Designing a minibinder against MutT

A glutamate flanked by other acidic residues sits on a helix of MutT, the 8-oxo-dGTP pyrophosphatase of the NUDIX family from Micrococcales. Together with nearby loops and histidine-bearing strands, it forms the site for a 65-residue minibinder made of two helices and a tail loop. Every structure and every effect on binding described here is computed, not measured.

Target sequence: MTHAELADDLRGLLTTWPAPTAGQEALRVEYLAHLDAHEAATAKTGPPTHFTASCLVVDAGAEHVLLTLHPKVGRWLQFGGHLEKDDSSVAAGALREALEESGLTAATLQLRPGLAQLDRHALGSGFTRCTEHLDLRWIATAADGAEPVVSDESDDVAWWPVDALPEDMDDSLRSLVELAGRV

Starting binder: SREARAEFYYALYRRSKRLRYIYRRRLAEAGGKSPVLKFIVDVLKLRIKYARMRYFELTGDDDFR

That glutamate is the target's E100. Each mutant is made from the running best and compared with it, beginning with the starting binder.

Q: What do Y55H and G60L do together? The binder's Y55, on helix 2, grazes target K44 and T45, while its tail residue G60 brushes target T128 and R129.

A: They are expected to reduce affinity. No reliable pose emerges, so the cause is unclear, though leucine may restrict a tail bend that glycine allows.

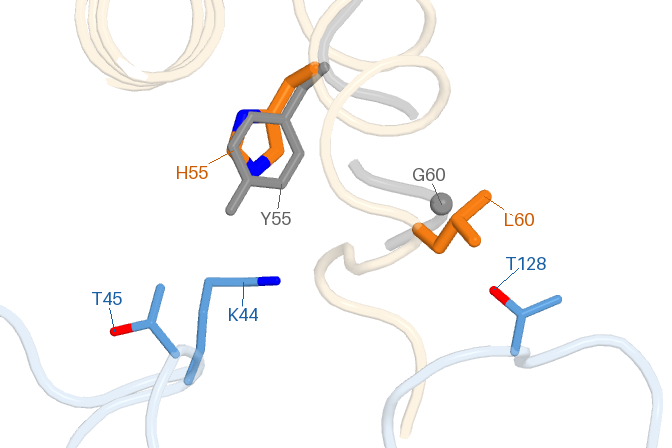
G60L and Y55H overlaid on the earlier pose near K44, T45 and T128, with old side chains gray, new ones orange and target residues blue. In every panel, a dashed line is a polar contact in that particular model; the text follows the consensus of the predictions, so the two can differ.

Q: How about Y10E with R25H, both on helix 1? Y10 rests against target K44 and E84 and hydrogen-bonds to the latter. R25 leans on target T105.

A: The pair is predicted to destabilize the complex greatly, and the binder cannot be placed with confidence. A glutamate facing target E84 may be repelled, but neither swap is tested alone.

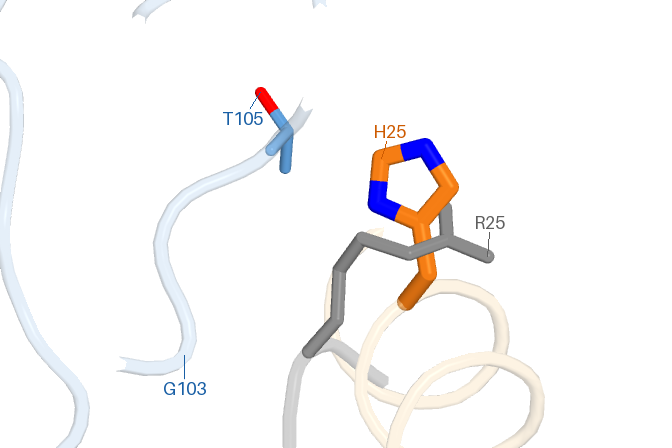
R25H beside target G103 and T105.

Q: What follows from K17W with Y21L? On helix 1, K17 forms salt bridges with target E97, E100 and E101, and Y21 lies against target L99, E100 and G103.

A: These swaps are expected to reduce affinity sharply, leaving no dependable pose. Losing a positive charge amid glutamates could be responsible, as could losing the flat ring at 21.

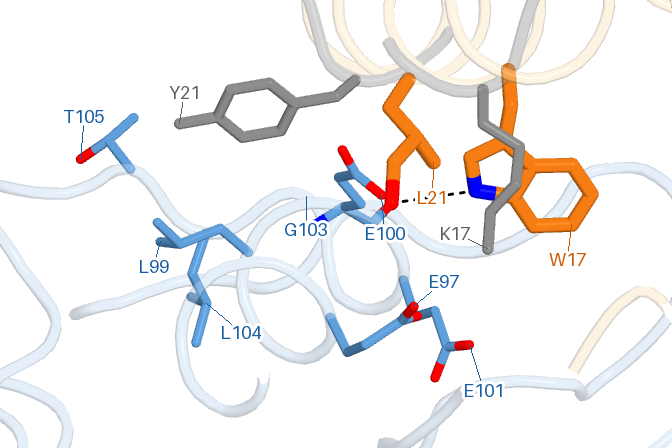
K17W and Y21L near target E97, L99, E100, E101 and G103.

Q: What if K17Q replaces that salt-bridging lysine, while R25M replaces the arginine on target T105?

A: This mutant is predicted to destabilize the complex. Q17 hydrogen-bonds to target E153 instead of the acidic helix, while M25 still meets T105. The missing salt bridges are a plausible cause, although the binder's Y21 also loses packing.

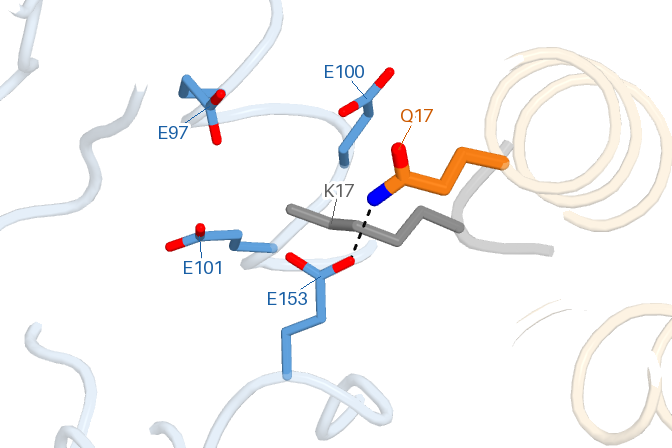
K17Q with target E97, E100, E101 and E153.

Q: What does R20N do at a helix 1 position with no lasting target contact?

A: It is expected to enhance affinity and becomes the running best. N20 only grazes target D152, but the binder's R24 gains a hydrogen bond to the backbone of target E100, and tail contacts rearrange. A shorter side chain may let its neighbors settle.

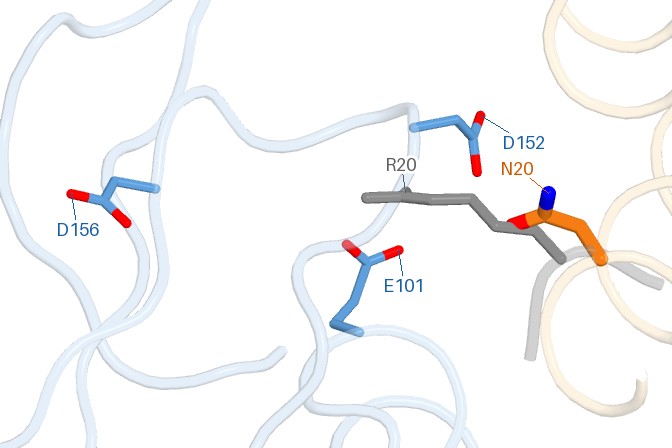
R20N near target E101, D152 and D156.

Q: And D42E, which lengthens a helix 2 acid that currently has no steady partner on the target?

A: Predicted affinity is essentially unchanged, and the swap is not kept. E42 sits near the like charge of target D152, so exchanging one acid for another probably offers little.

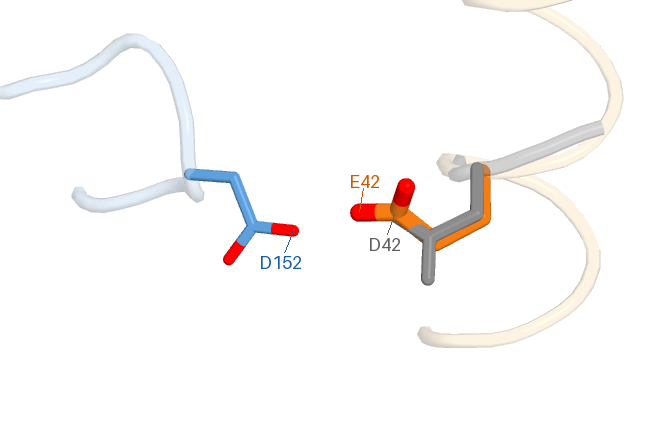
D42E near target D152.

Q: How does Y13F with D62E fare? On helix 1, Y13 touches and hydrogen-bonds to target E153. In the tail, the backbone of D62 hydrogen-bonds to target K72 and T128.

A: Together they are predicted to destabilize the complex. The pose shifts, F13 has no steady contact, and the backbone of E62 bonds to target H70 instead. Either the missing hydroxyl or the rearranged tail could account for the loss.

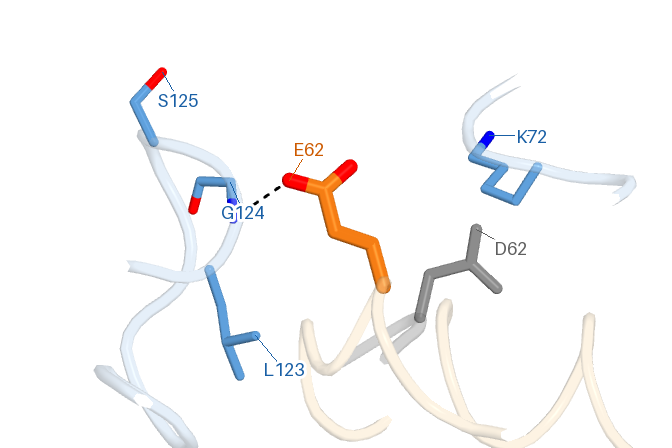
D62E near target K72, L123, G124 and S125, with the old binder overlaid on the new pose.

Q: What happens when Y10D alone replaces the tyrosine lying against target K44 and E84?

A: This swap is expected to reduce affinity greatly. D10 holds no steady contact, and the binder's R14 loses its salt bridge to target E100. Aspartate removes the ring and probably repels E84, which fits the earlier mutant containing Y10E.

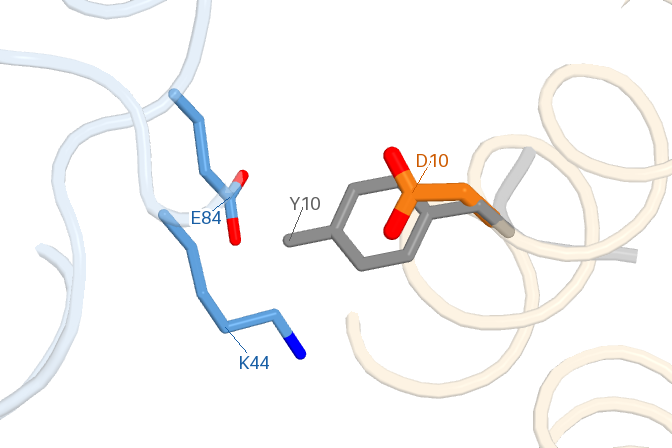
Y10D with target K44 and E84.

Q: What about Y10F, which keeps the ring but removes the hydroxyl that bonds to target E84?

A: It is predicted to destabilize the complex, though less than Y10D. F10 still rests on target K44 but leaves E84, suggesting that both ring and hydroxyl contribute.

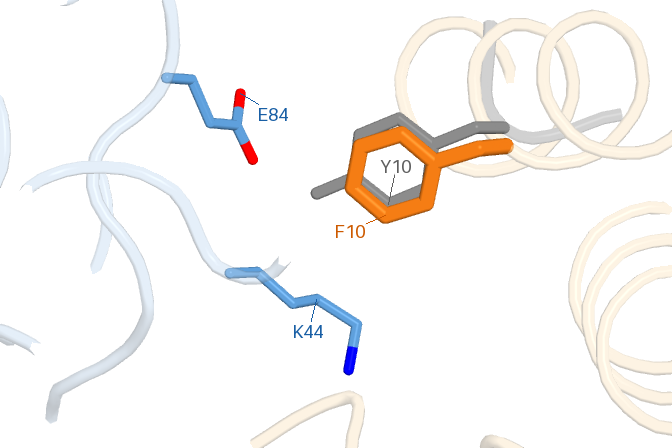
Y10F with target K44 and E84.

Q: What does R25D do, reversing the charge of the side chain against target T105?

A: The reversal is expected to reduce affinity. D25 keeps that contact and hydrogen-bonds to the backbone of target A106, but the binder's Y21 loses target G103 and L104, and its Y10 loses K44. Disturbing both tyrosines may outweigh the new bond.

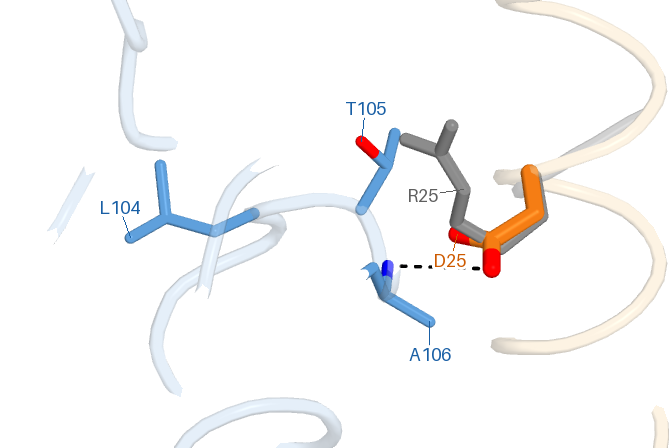
R25D near target L104, T105 and A106, with the old binder overlaid on the new pose.

Q: How do Y21Q and D62N combine? Y21 covers target L99, E100 and G103 and bonds to the L104 backbone, while D62 uses its own backbone to reach target K72 and T128.

A: The combination is predicted to destabilize the complex. N62 keeps those bonds. Q21 hydrogen-bonds to the backbones of target E100 and V149, which the binder's R24 releases. Glutamine may simply take over a neighbor's partners while giving up the ring's broad surface.

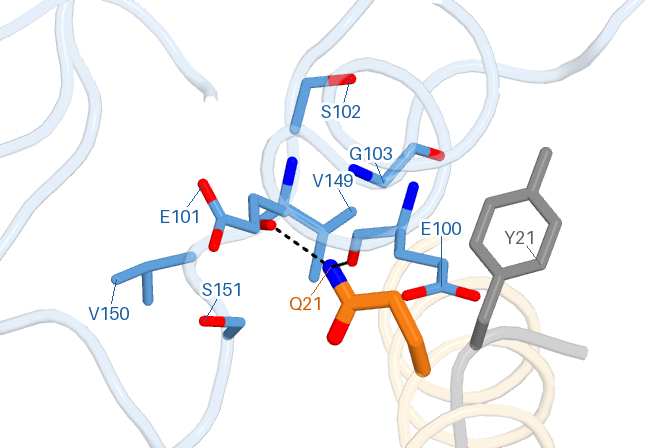
Y21Q near target E100, G103, V149 and S151.

Q: What if the same tyrosine loses its hydroxyl through Y21F, alongside D63P? In the tail, D63 forms a salt bridge with target K72, a backbone bond to K44, and close contacts along the target loop from F127 to C130.

A: This mutant is expected to reduce affinity severely, and no trustworthy pose is found. Proline removes a carboxylate and constrains the backbone, which could undo the tail's hydrogen bonds, but Y21F may share the blame.

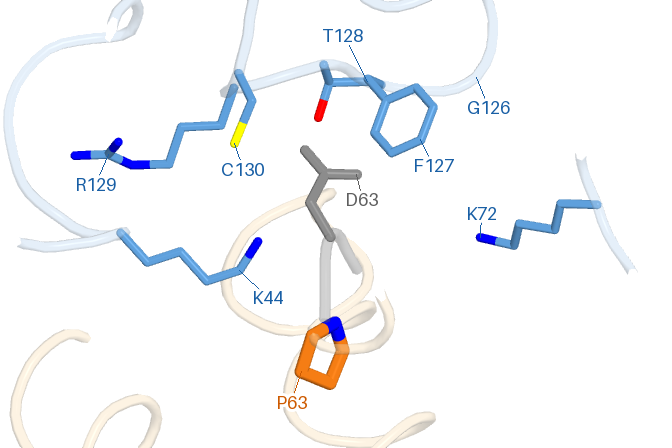
D63P near target K44, K72, F127, T128, R129 and C130.

Q: What comes of L27N on helix 1 and R47M on helix 2, where neither old residue steadily touches the target?

A: They are predicted to stabilize the complex, and both join the running best. Neither new residue makes a steady contact, yet binder K17 gains a salt bridge to target E97, and binder R18 gains one to E100. The effect seems indirect, and the contacts do not reveal which swap causes it.

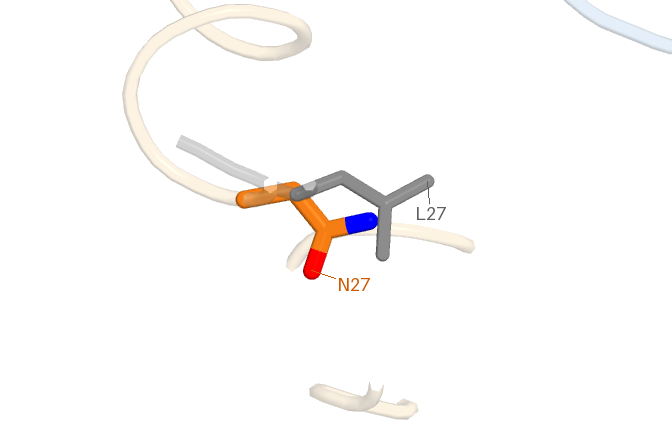
L27N, with no target residue close enough to draw.

Q: What does Y21R do, putting a positive charge in place of the ring on target L99, E100 and G103?

A: It is expected to reduce affinity by a large margin. R21 keeps only the packing against E100, with no bond to target L104, and the binder's Y10 loses target E84. Shape apparently matters more here than complementary charge.

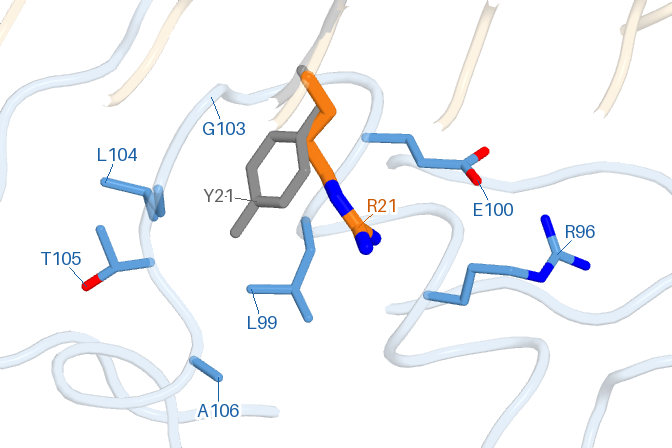
Y21R near target L99, E100, G103 and L104.

Q: And R18N with D63K? On helix 1, R18 now pairs with target E100, while D63 pairs with target K72 and bonds to the loop around T128.

A: These swaps are predicted to destabilize the complex strongly, with no reliable pose. Each removes a salt-bridge partner, and K63 may be repelled by target K44 and K72, but their shares cannot be separated.

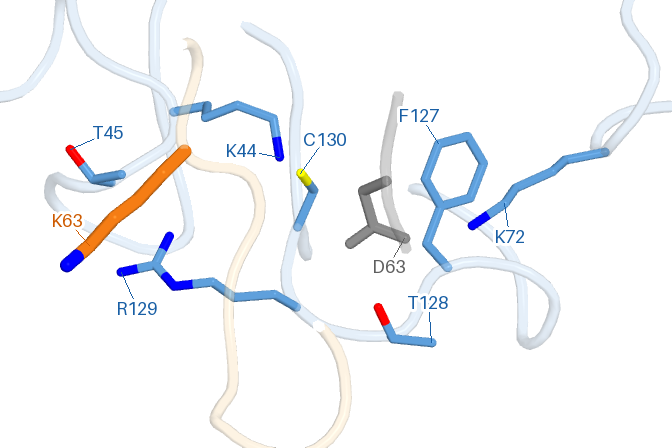
D63K overlaid on the earlier pose near target K44, K72, T128 and R129.

Q: What about R14Q? On helix 1, R14 touches target E84 and forms a salt bridge with E100, but also lies near the target's positive R96.

A: Expected affinity stays about level, so the running best keeps R14. Q14 still touches E84, and binder R18 gains salt bridges to target E84 and D86. Those gains and the relief of repulsion may offset the lost E100 bridge.

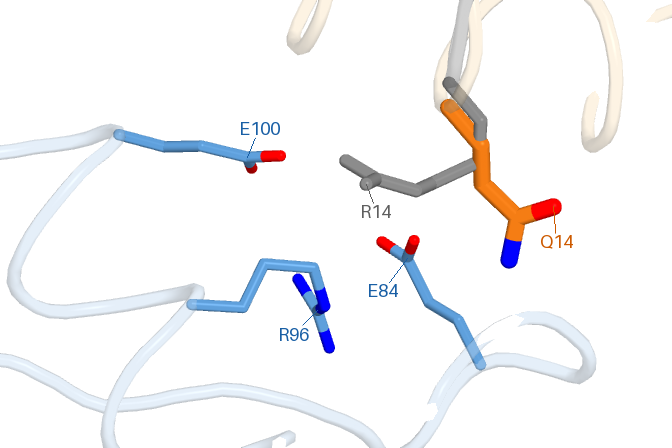
R14Q with target E84, R96 and E100.

Q: How does R5L with R25V turn out? R5, early in helix 1, has no steady target contact. R25 lies against target G103 and T105 and bonds to the G103 backbone.

A: The pair is expected to enhance affinity and is carried forward. L5 makes no steady contact, and V25 keeps T105. The binder's D63 gives up target K72 and gains hydrogen bonds to H82 and H133. A compact side chain may suit T105, but neither swap can be credited alone.

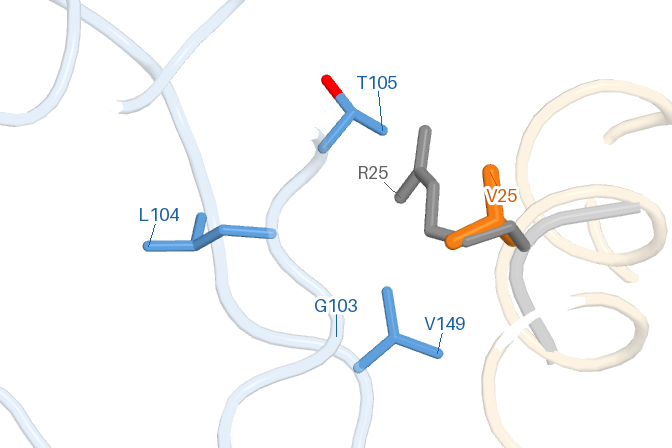
R25V near target G103, L104, T105 and V149.

Q: What happens when R14G removes the side chain that reaches target E84 and E100?

A: Glycine is predicted to destabilize the complex. G14 hardly reaches E84, and the binder's Y10 lets go of it. Y10 does so with R14Q too, so the likelier difference is that glutamine retains packing and supports a helix better.

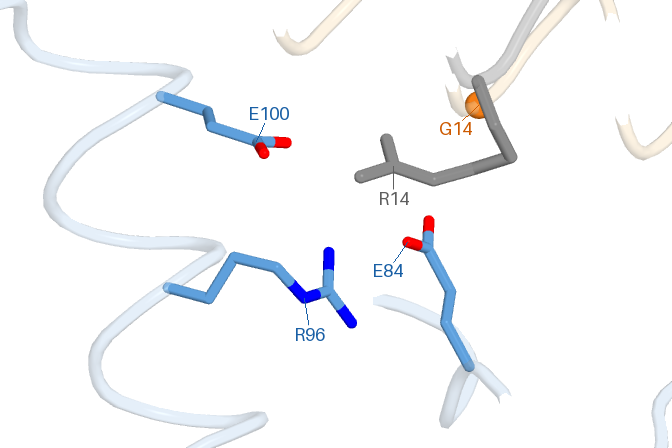
R14G with target E84, R96 and E100.

The overall best carries R5L, R20N, R25V, L27N and R47M, which together are expected to enhance affinity greatly over the start.

Final binder: SREALAEFYYALYRRSKRLNYIYRVRNAEAGGKSPVLKFIVDVLKLMIKYARMRYFELTGDDDFR

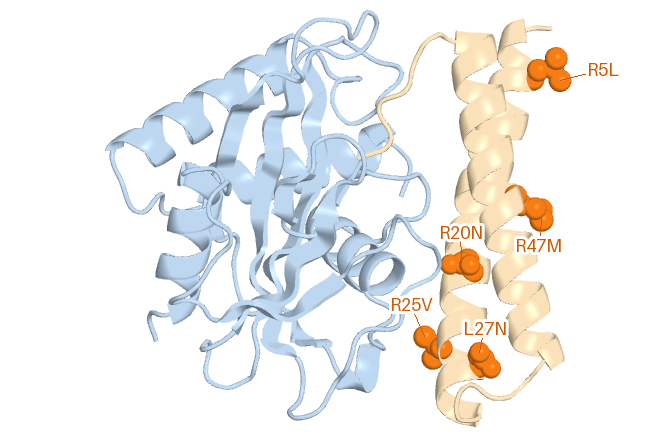
The whole final complex, with the target pale blue, the binder pale orange and side chains that differ from the start as orange spheres.

The predictions favor a binder whose first helix presents tyrosines at 10 and 21, each supplying a ring and a hydrogen bond. The first meets target K44 and E84, and the second lies along the target from L99 to L104. They also favor positive side chains at 17 and 18, facing target E97, E100 and E101, though that evidence comes from paired swaps. Binder position 14 accepts arginine or glutamine, and 20 prefers asparagine to arginine. Arginine at 24 bonds to the target's backbone, and valine at 25 fits against target T105.

In the modelled tail, D61 pairs with target K44, D63 bonds to target H82 and H133, and R65 lies against target H70, L77 and G80. The predictions argue against acids at binder positions 10 and 25, glycine at 14 and arginine at 21. With less certainty, they also disfavor other replacements for Y21, a neutral residue at 17, and proline or lysine at 63.